# Editing an antibody Fv against a HicA family toxin

The target, an addiction module toxin of the HicA family from the Patescibacteria group: MPKLPIVMPGKVVKALKRAGFIKARQTGSHLILWHPETKTTVSIPIHPKTLKKGLLSGIIKESNLTLEEFLKLL

The starting antibody Fv: VH: QVQLQQSGPRLVRPSQTLSLTCAISGDSSINSDSRWSWIRQSPSRGLEWLGRTDLDIFSTNEYAVSVKSRITVNPDTSRNQFTLQLNSVTPEDTALYYCARDEFSYGRPPRGYWGQGTLVTVSS VL: QSALTQPASVSGSPGQSITISCTGTSSNVGRRSSVTWYQQHPDKAPKVLLYYASIRPSGVSSRFSGSKSGNTASLTISGLQAEDQADYHCSSSFGGRYTVFGGGTKLTVL

Folding the sequences together gives this model.
Amino acid sequence: MPKLPIVMPGKVVKALKRAGFIKARQTGSHLILWHPETKTTVSIPIHPKTLKKGLLSGIIKESNLTLEEFLKLL
Amino acid sequence: QVQLQQSGPRLVRPSQTLSLTCAISGDSSINSDSRWSWIRQSPSRGLEWLGRTDLDIFSTNEYAVSVKSRITVNPDTSRNQFTLQLNSVTPEDTALYYCARDEFSYGRPPRGYWGQGTLVTVSS
Amino acid sequence: QSALTQPASVSGSPGQSITISCTGTSSNVGRRSSVTWYQQHPDKAPKVLLYYASIRPSGVSSRFSGSKSGNTASLTISGLQAEDQADYHCSSSFGGRYTVFGGGTKLTVL
């Protein structure tokens, strides 16, 4: 069973860009990413701390990635 | 419009380094919002993506597994160009080399742009 | 061996529609693949026709359309014209890290 990682927001953004997401806009302290094929949007808070695991889990789910897929993109 | 102009030697000897330059002009520049690639084409292997450079702070350069140990793609923002260096070449590296704008960093996809191509022969 | 399988050739007559397939291998996790289609005339650089399987950049005719189902992407050219005679390539990026190309398809307009 893969475990949910401890990661900084920047690493999550990098992983999602590797999954085909591109930057749509930045709104305050959040970066909005968008996948042109699936039309999915995801909001990532940008701060100098690791993401809380509940928030990370929600981001991965909203991205339509399995945890295994997400881990391969890190 | 965007133009990608390639330059570099057309003949390289085995074991040497293949170096090519792609200069960008027009409405595009090398910055944190753009991604740029090198691709090659040969009759035996068709099109092969080699690598890309991406200056976004959330990204790193990416390289094809087949050349990862020998390749570097370097951006030069001050000259608005990026380079390919492929070390330790063999005759199997003989190909038509292209640079390209990899695609969009924000919003809707822009036009794809490719350089004119440079045929590089590796032989003694 | 190409990582993506395309038919080596297809043909059609002016005015007809044709479809070119591009199928990923079982070693790809294909549901996250980003497929790009290219047109290449002899002695010319490839030109992008579609991004993300179906999105046309500006300047590309609406006669070119695309879809993806499972691990297969399809390029459809409607209202076939003589100028469409060219090589057609697909590429795929899983994870945005690596890009692989298909072997290419030669389209002949009869």
């Amino acid at each position: 069973m893969p475990k949910l990682p401890i990661v900084m927001p920047g690493k999550v953004v990098k992983a999602l860009k590797r999954a085909g997401f591109i930057k749509a806009r930045q709104t305050g302290s959040h970066l909005i990413l968008w996948h042109p094929e699936t039309k999915t949007t995801v909001s990532i808070p940008i701060h100098p701390k690791t993401l809380k695991k509940g928030l990370l889990s929600g981001i991965i789910k909203e991205s339509n990635l399995t945890l295994e897929e997400f881990l391969k993109l890190l | 419009q965007v133009q990608l102009q390639q330059s570099g030697p057309r003949l390289v000897r085995p074991s040497q380094t293949l170096s090519l330059t792609c200069a960008i002009s027009g409405d595009s520049s090398i910055n944190s919002d753009s991604r740029w690639s090198w691709i090659r084409q040969s009759p035996s292997r068709g099109l092969e993506w080699l690598g890309r450079t991406d200056l976004d702070i959330f990204s790193t350069n990416e390289y094809a597994v087949s050349v990862k140990s020998r390749i570097t793609v370097n951006p030069d923002t001050s000259r608005n160009q990026f380079t390919l260096q492929l070390n330790s070449v063999t005759p199997e590296d003989t190909a038509l080399y292209y640079c390209a704008r990899d695609e969009f960093s924000y919003g809707r996809p822009p036009r794809g742009y490719w350089g004119q191509g440079t045929l590089v022969t590796v032989s003694s | 061996q190409s990582a993506l399988t395309q038919p080596a050739s297809v043909s059609g007559s002016p005015g007809q529609s044709i479809t070119i397939s591009c199928t990923g291998t079982s070693s790809n996790v294909g549901r996250r693949s980003s497929v790009t289609w290219y047109q290449q005339h002899p002695d010319k650089a490839p030109k992008v026709l579609l991004y993300y399987a179906s999105i046309r950049p500006s300047g590309v005719s609406s006669r070119f359309s695309g879809s993806k189902s499972g691990n297969t992407a399809s390029l459809t050219i409607s209202g076939l014209q003589a100028e469409d005679q060219a090589d057609y390539h697909c590429s795929s990026s899983f994870g945005g890290r690596y890009t692989v190309f298909g072997g290419g398809t030669k389209l002949t307009v009869l």

The site spans a basic helix (K14, K17, R18), strands (I22 to A24, W34, H35), loops (G20, P36, E37, N64) and a second helix (E69, K72, L73). Target residues have no prefix, while H: and L: mark the binder's heavy and light chains, each numbered sequentially.

All structures and binding outcomes here come from computation, not experiment. Each step edits the reference, the best design so far, and is compared with it.

Step 1. What happens with H:R108->D and L:R31->G? Prediction: the pair diminishes binding and is dropped. H:R108 has no stable target contact, whereas L:R31 forms a salt bridge with E69 and a hydrogen bond to the N64 backbone. Glycine can supply neither, which may explain the loss, but the variant has no reliable pose and either edit could be responsible.

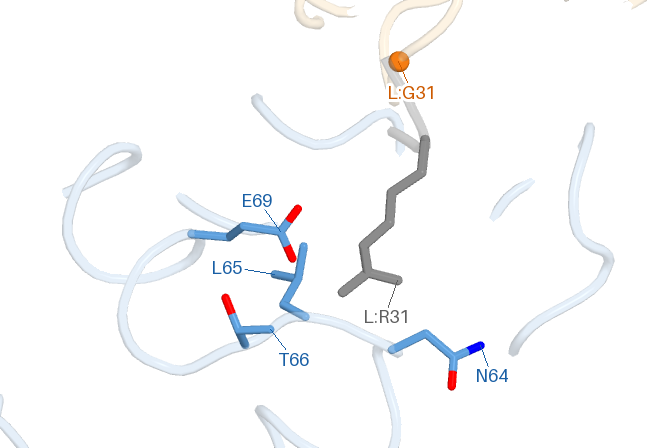
L:R31->G near N64 and E69, with the old side chain gray, the new one orange and target residues blue. Only one of the repeated predictions is pictured each time, with dashes for its possible hydrogen bonds; some don't hold up in repeat predictions, and the text doesn't count them.

Step 2. How do H:D56->R and L:V29->K fare? Prediction: binding is greatly reduced, so the reference stands. H:D56 pairs with both K17 and K23, and arginine would put a positive charge beside these lysines. Repulsion is a plausible cause, though the new arrangement is uncertain and changing L:V29, which makes no lasting contact, may also matter.

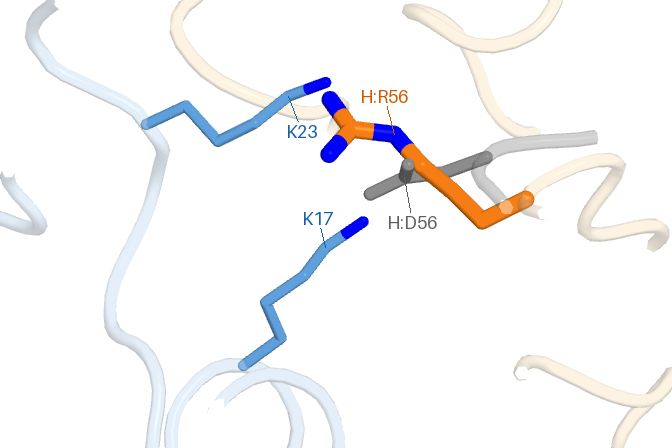
H:D56->R near K17 and K23, with the variant overlaid on the reference pose.

Step 3. What about H:D56->T alone? Prediction: binding is again sharply reduced, and aspartate stays. Threonine is small and polar but cannot form salt bridges with K17 and K23. The variant cannot be placed with confidence, yet the result suggests that this position needs negative charge, beyond simply avoiding a positive one.

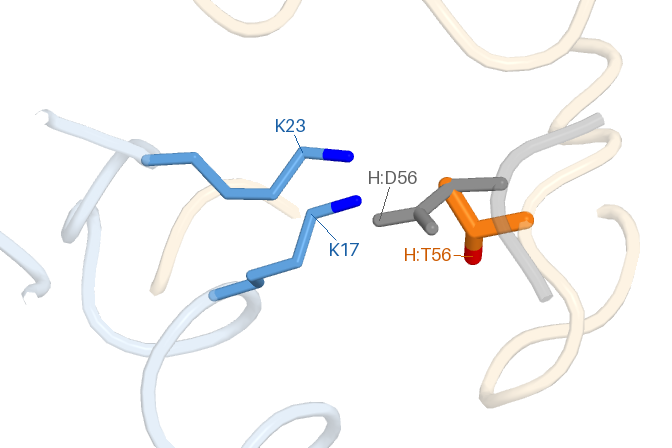
H:D56->T beside K17 and K23, superimposed on the reference pose.

Step 4. What follows from L:R31->S with L:Y52->L? Prediction: binding is strongly diminished, and neither edit is kept. L:Y52 lies against G20, H35, P36 and E37 and hydrogen bonds to the G20 backbone. Leucine lacks its flat ring and hydroxyl, while serine cannot replace the L:R31 salt bridge. Both losses could contribute, and no dependable pose emerges.

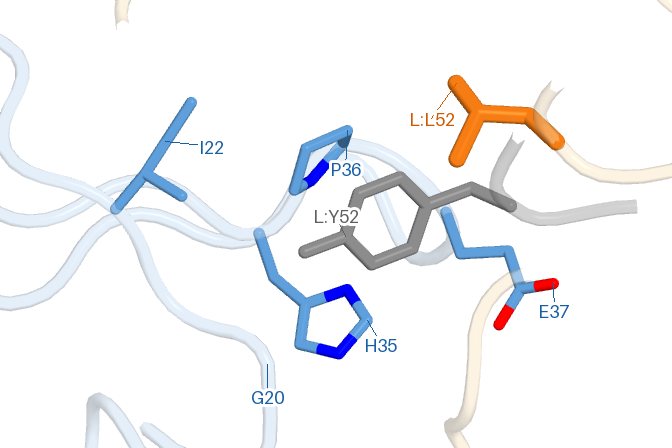
L:Y52->L among G20, H35, P36 and E37.

Step 5. How does the design respond to L:R31->K and L:R32->E? Prediction: binding is much reduced, leaving the reference in place. Both arginines hydrogen bond to the N64 backbone, and L:R32 also rests on L65. Lysine preserves the charge, but glutamate reverses it near E69 and cannot donate that hydrogen bond. This makes glutamate the likelier cause, although it is not tested alone and the geometry is unresolved.

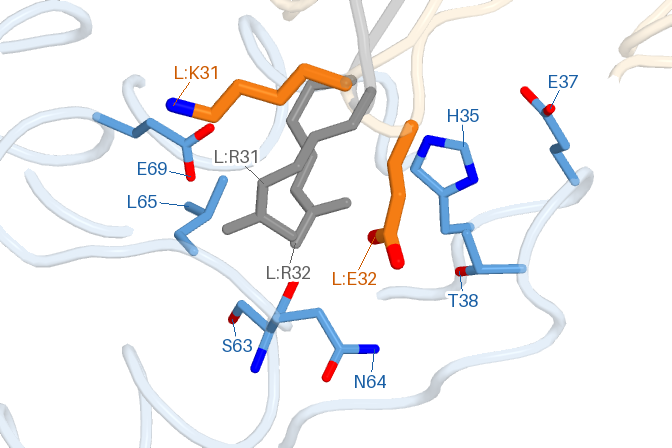
L:R31->K and L:R32->E near N64, L65 and E69, overlaid on the reference pose.

Step 6. What does L:G95->Y do? Prediction: it diminishes binding and is set aside. The glycine only grazes R18 and L73. A bulky ring might crowd this spot or distort the binder's loop, but without a trustworthy pose that remains a guess.

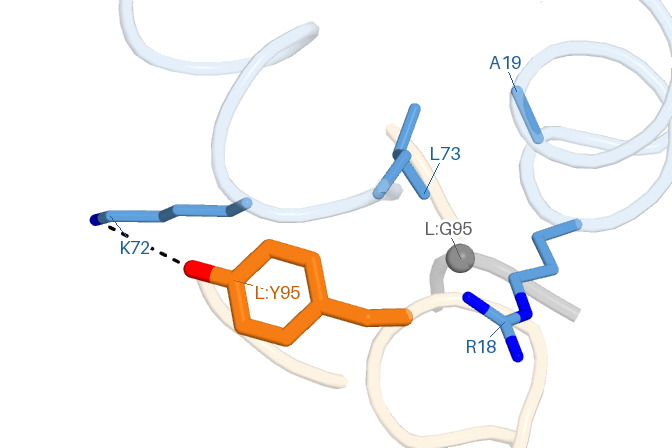
L:G95->Y near R18, K72 and L73.

Step 7. And L:S33->H? Prediction: binding is reduced, so serine remains. It makes only marginal contact with E37, and the histidine variant has no clear placement on the target. The contacts do not explain this loss.

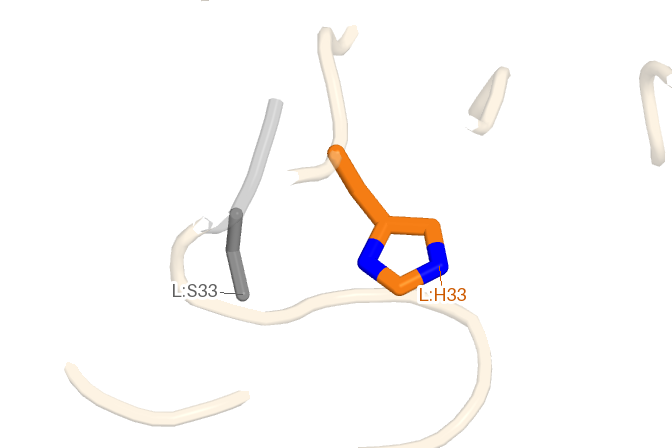
L:S33->H, with no target residue close enough to draw.

Step 8. What is the effect of L:Y52->A? Prediction: binding is greatly diminished, and tyrosine is retained. A methyl group cannot cover the surface from G20 to the H35, P36 and E37 stretch, or provide the hydrogen bond. Although the variant's pose is uncertain, this single edit points to the tyrosine as an anchor.

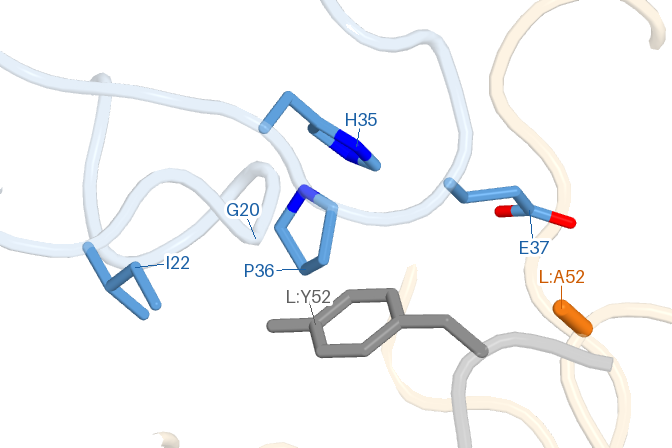
L:Y52->A facing G20, H35, P36 and E37.

Step 9. Where does H:S59->P lead? Prediction: binding is greatly improved, and this becomes the reference. Serine's hydrogen bond to K17 disappears, and proline makes no consistent contact of its own. Neighbouring H:F58 gains packing against I46, while H:F104 loses contact with P36. Proline restricts the backbone, so it may hold CDR-H2 in a shape that suits the target.

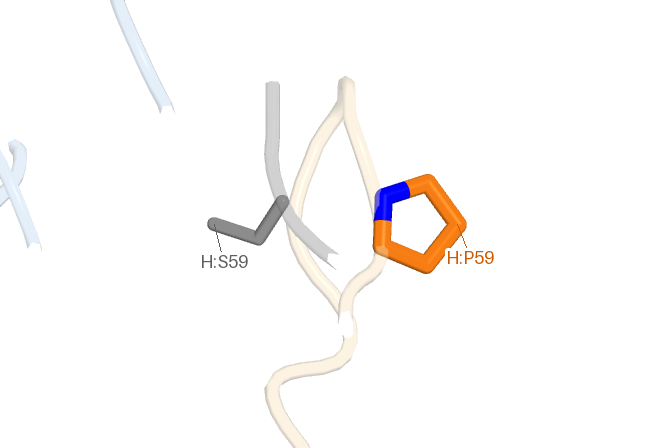
H:S59->P, with the old binder overlaid on the new pose and no target residue close enough to draw.

Step 10. With that proline present, how does L:Y52->G fare? Prediction: binding is heavily reduced, and the edit is discarded. The tyrosine's packing and hydrogen bond give way to a faint touch on E37, and L:I55 loses contact with P36. A new backbone hydrogen bond between L:S34 and E37 apparently cannot compensate.

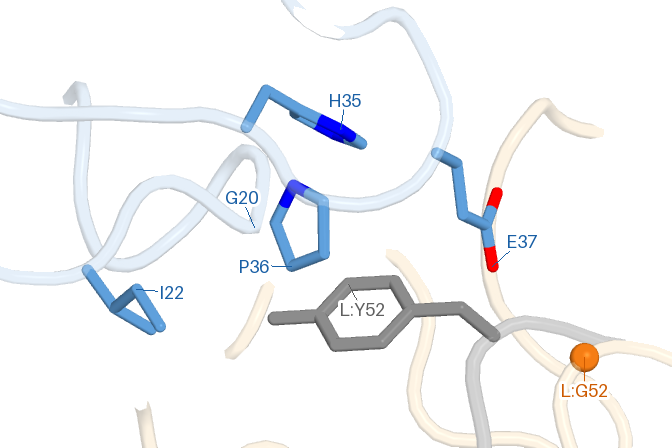
L:Y52->G near G20, H35, P36 and E37.

Step 11. What comes of H:D54->G with L:G95->E? Prediction: together they sharply diminish binding, so the reference holds. H:D54 lies against K17 and forms a salt bridge that glycine cannot make. Glutamate adds bulk and charge where L:G95 just brushes L73. No reliable pose results, and the two effects cannot be separated.

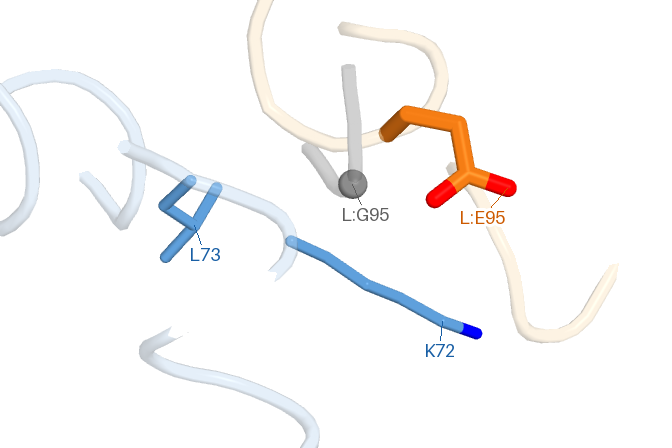
L:G95->E beside K72 and L73.

Step 12. What do H:R35->Q and L:P57->A do? Prediction: binding is essentially unchanged, and neither is carried forward. H:R35 only skims K17, F21 and I22, and glutamine makes no stable contact. Position L:57 has none before or after. Both seem peripheral to the interface.

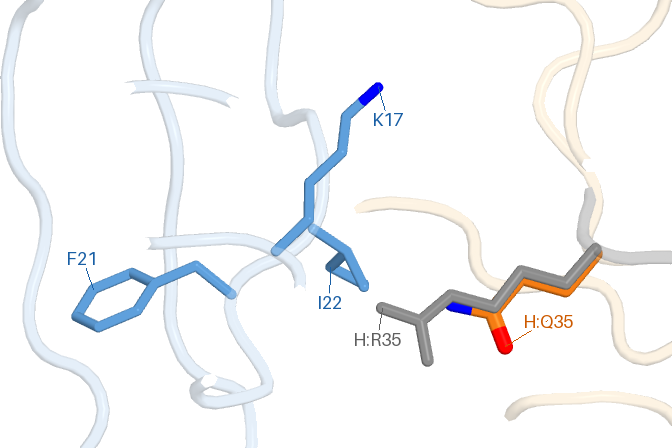
H:R35->Q near K17, F21 and I22.

Step 13. How about H:S105->E with L:S34->I? Prediction: the pair boosts binding and becomes the reference. Isoleucine turns a slight touch on G20 into packing, plausibly because a glycine leaves room for a larger nonpolar neighbour. Position H:105 trades a glancing contact with W34 for one with I22. Elsewhere, H:D33 gains a hydrogen bond to the K23 backbone, H:F58 settles against K14 and L:R32 against E69, while H:D54 loses its K17 salt bridge. Neither edit can be credited alone.

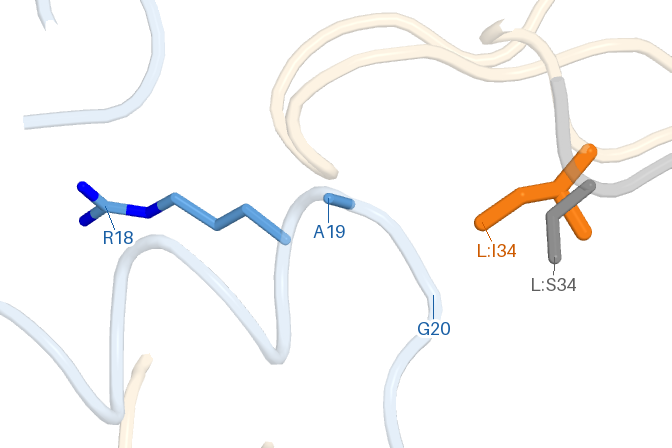
L:S34->I beside R18, A19 and G20.

Step 14. What happens with L:G95->N? Prediction: binding stays about level, and glycine is kept. Asparagine adds a light touch on K72 to those on R18 and L73, without forming a firm interaction. This position may accommodate a modest side chain more easily than tyrosine, though that was tried on an earlier reference.

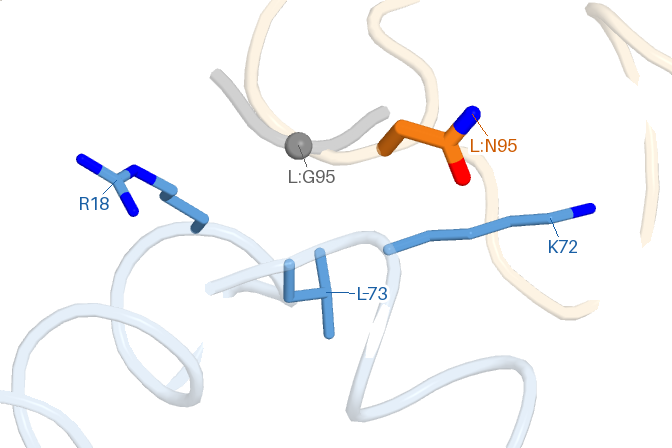
L:G95->N near R18, K72 and L73.

Step 15. How does H:R35->Y fare? Prediction: binding is about the same, so the reference stays. Arginine has no persistent contact here, and tyrosine only brushes K17 and F21. The H:D54 salt bridge to K17 returns, H:D56 packs against K23, and H:F58 gains a backbone hydrogen bond to K17, but H:D33 loses its bond to K23. These shifts appear to cancel.

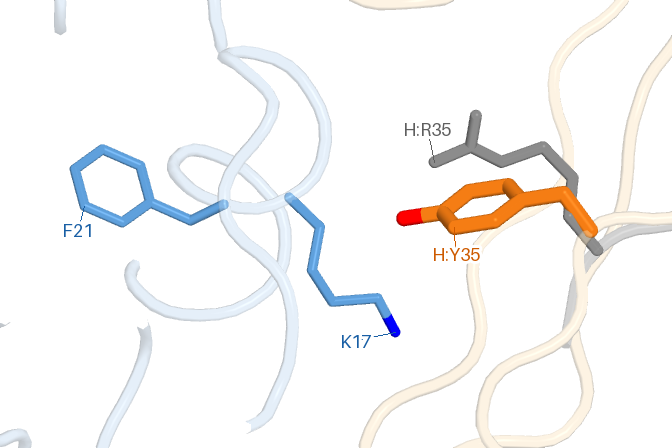
H:R35->Y near K17 and F21.

The best design comes from step 13 and carries H:S59->P, H:S105->E and L:S34->I. Its predicted binding is greatly improved over the start, and its interface is confidently modelled.

Its sequence: VH: QVQLQQSGPRLVRPSQTLSLTCAISGDSSINSDSRWSWIRQSPSRGLEWLGRTDLDIFPTNEYAVSVKSRITVNPDTSRNQFTLQLNSVTPEDTALYYCARDEFEYGRPPRGYWGQGTLVTVSS VL: QSALTQPASVSGSPGQSITISCTGTSSNVGRRSIVTWYQQHPDKAPKVLLYYASIRPSGVSSRFSGSKSGNTASLTISGLQAEDQADYHCSSSFGGRYTVFGGGTKLTVL

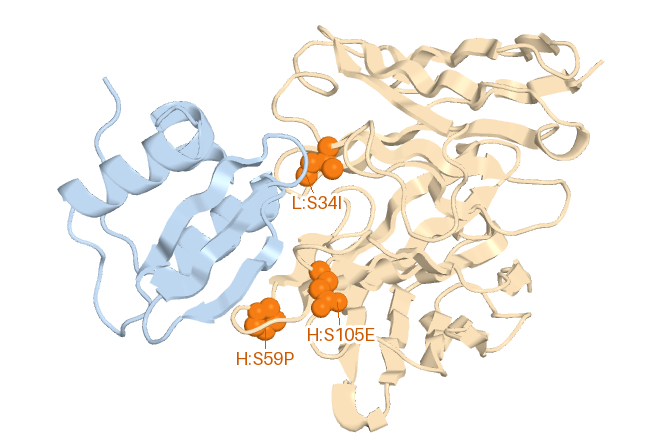
The final complex, with the target pale blue, the binder pale orange and side chains that differ from the start as orange spheres.

The predictions favor acidic side chains facing the target's basic helix. H:D56 against K17 is the clearest case, and the untested H:E62 pairs with R18. They also favor tyrosine at L:52, covering G20 and H35 to E37, and proline at H:59, probably for loop shape. Isoleucine at L:34 is favored together with glutamate at H:105. Arginine at L:32 suits the N64 backbone and E69. The aromatic H:F58, H:F104 and H:Y106 supply further modelled packing around V13, I22 and W34, though no step changes them.

The edits to avoid are those that neutralize or reverse the charge of H:D56 or shrink L:Y52. With less certainty, the predictions also disfavor an acid at L:32 and bulky rings at L:33 or L:95.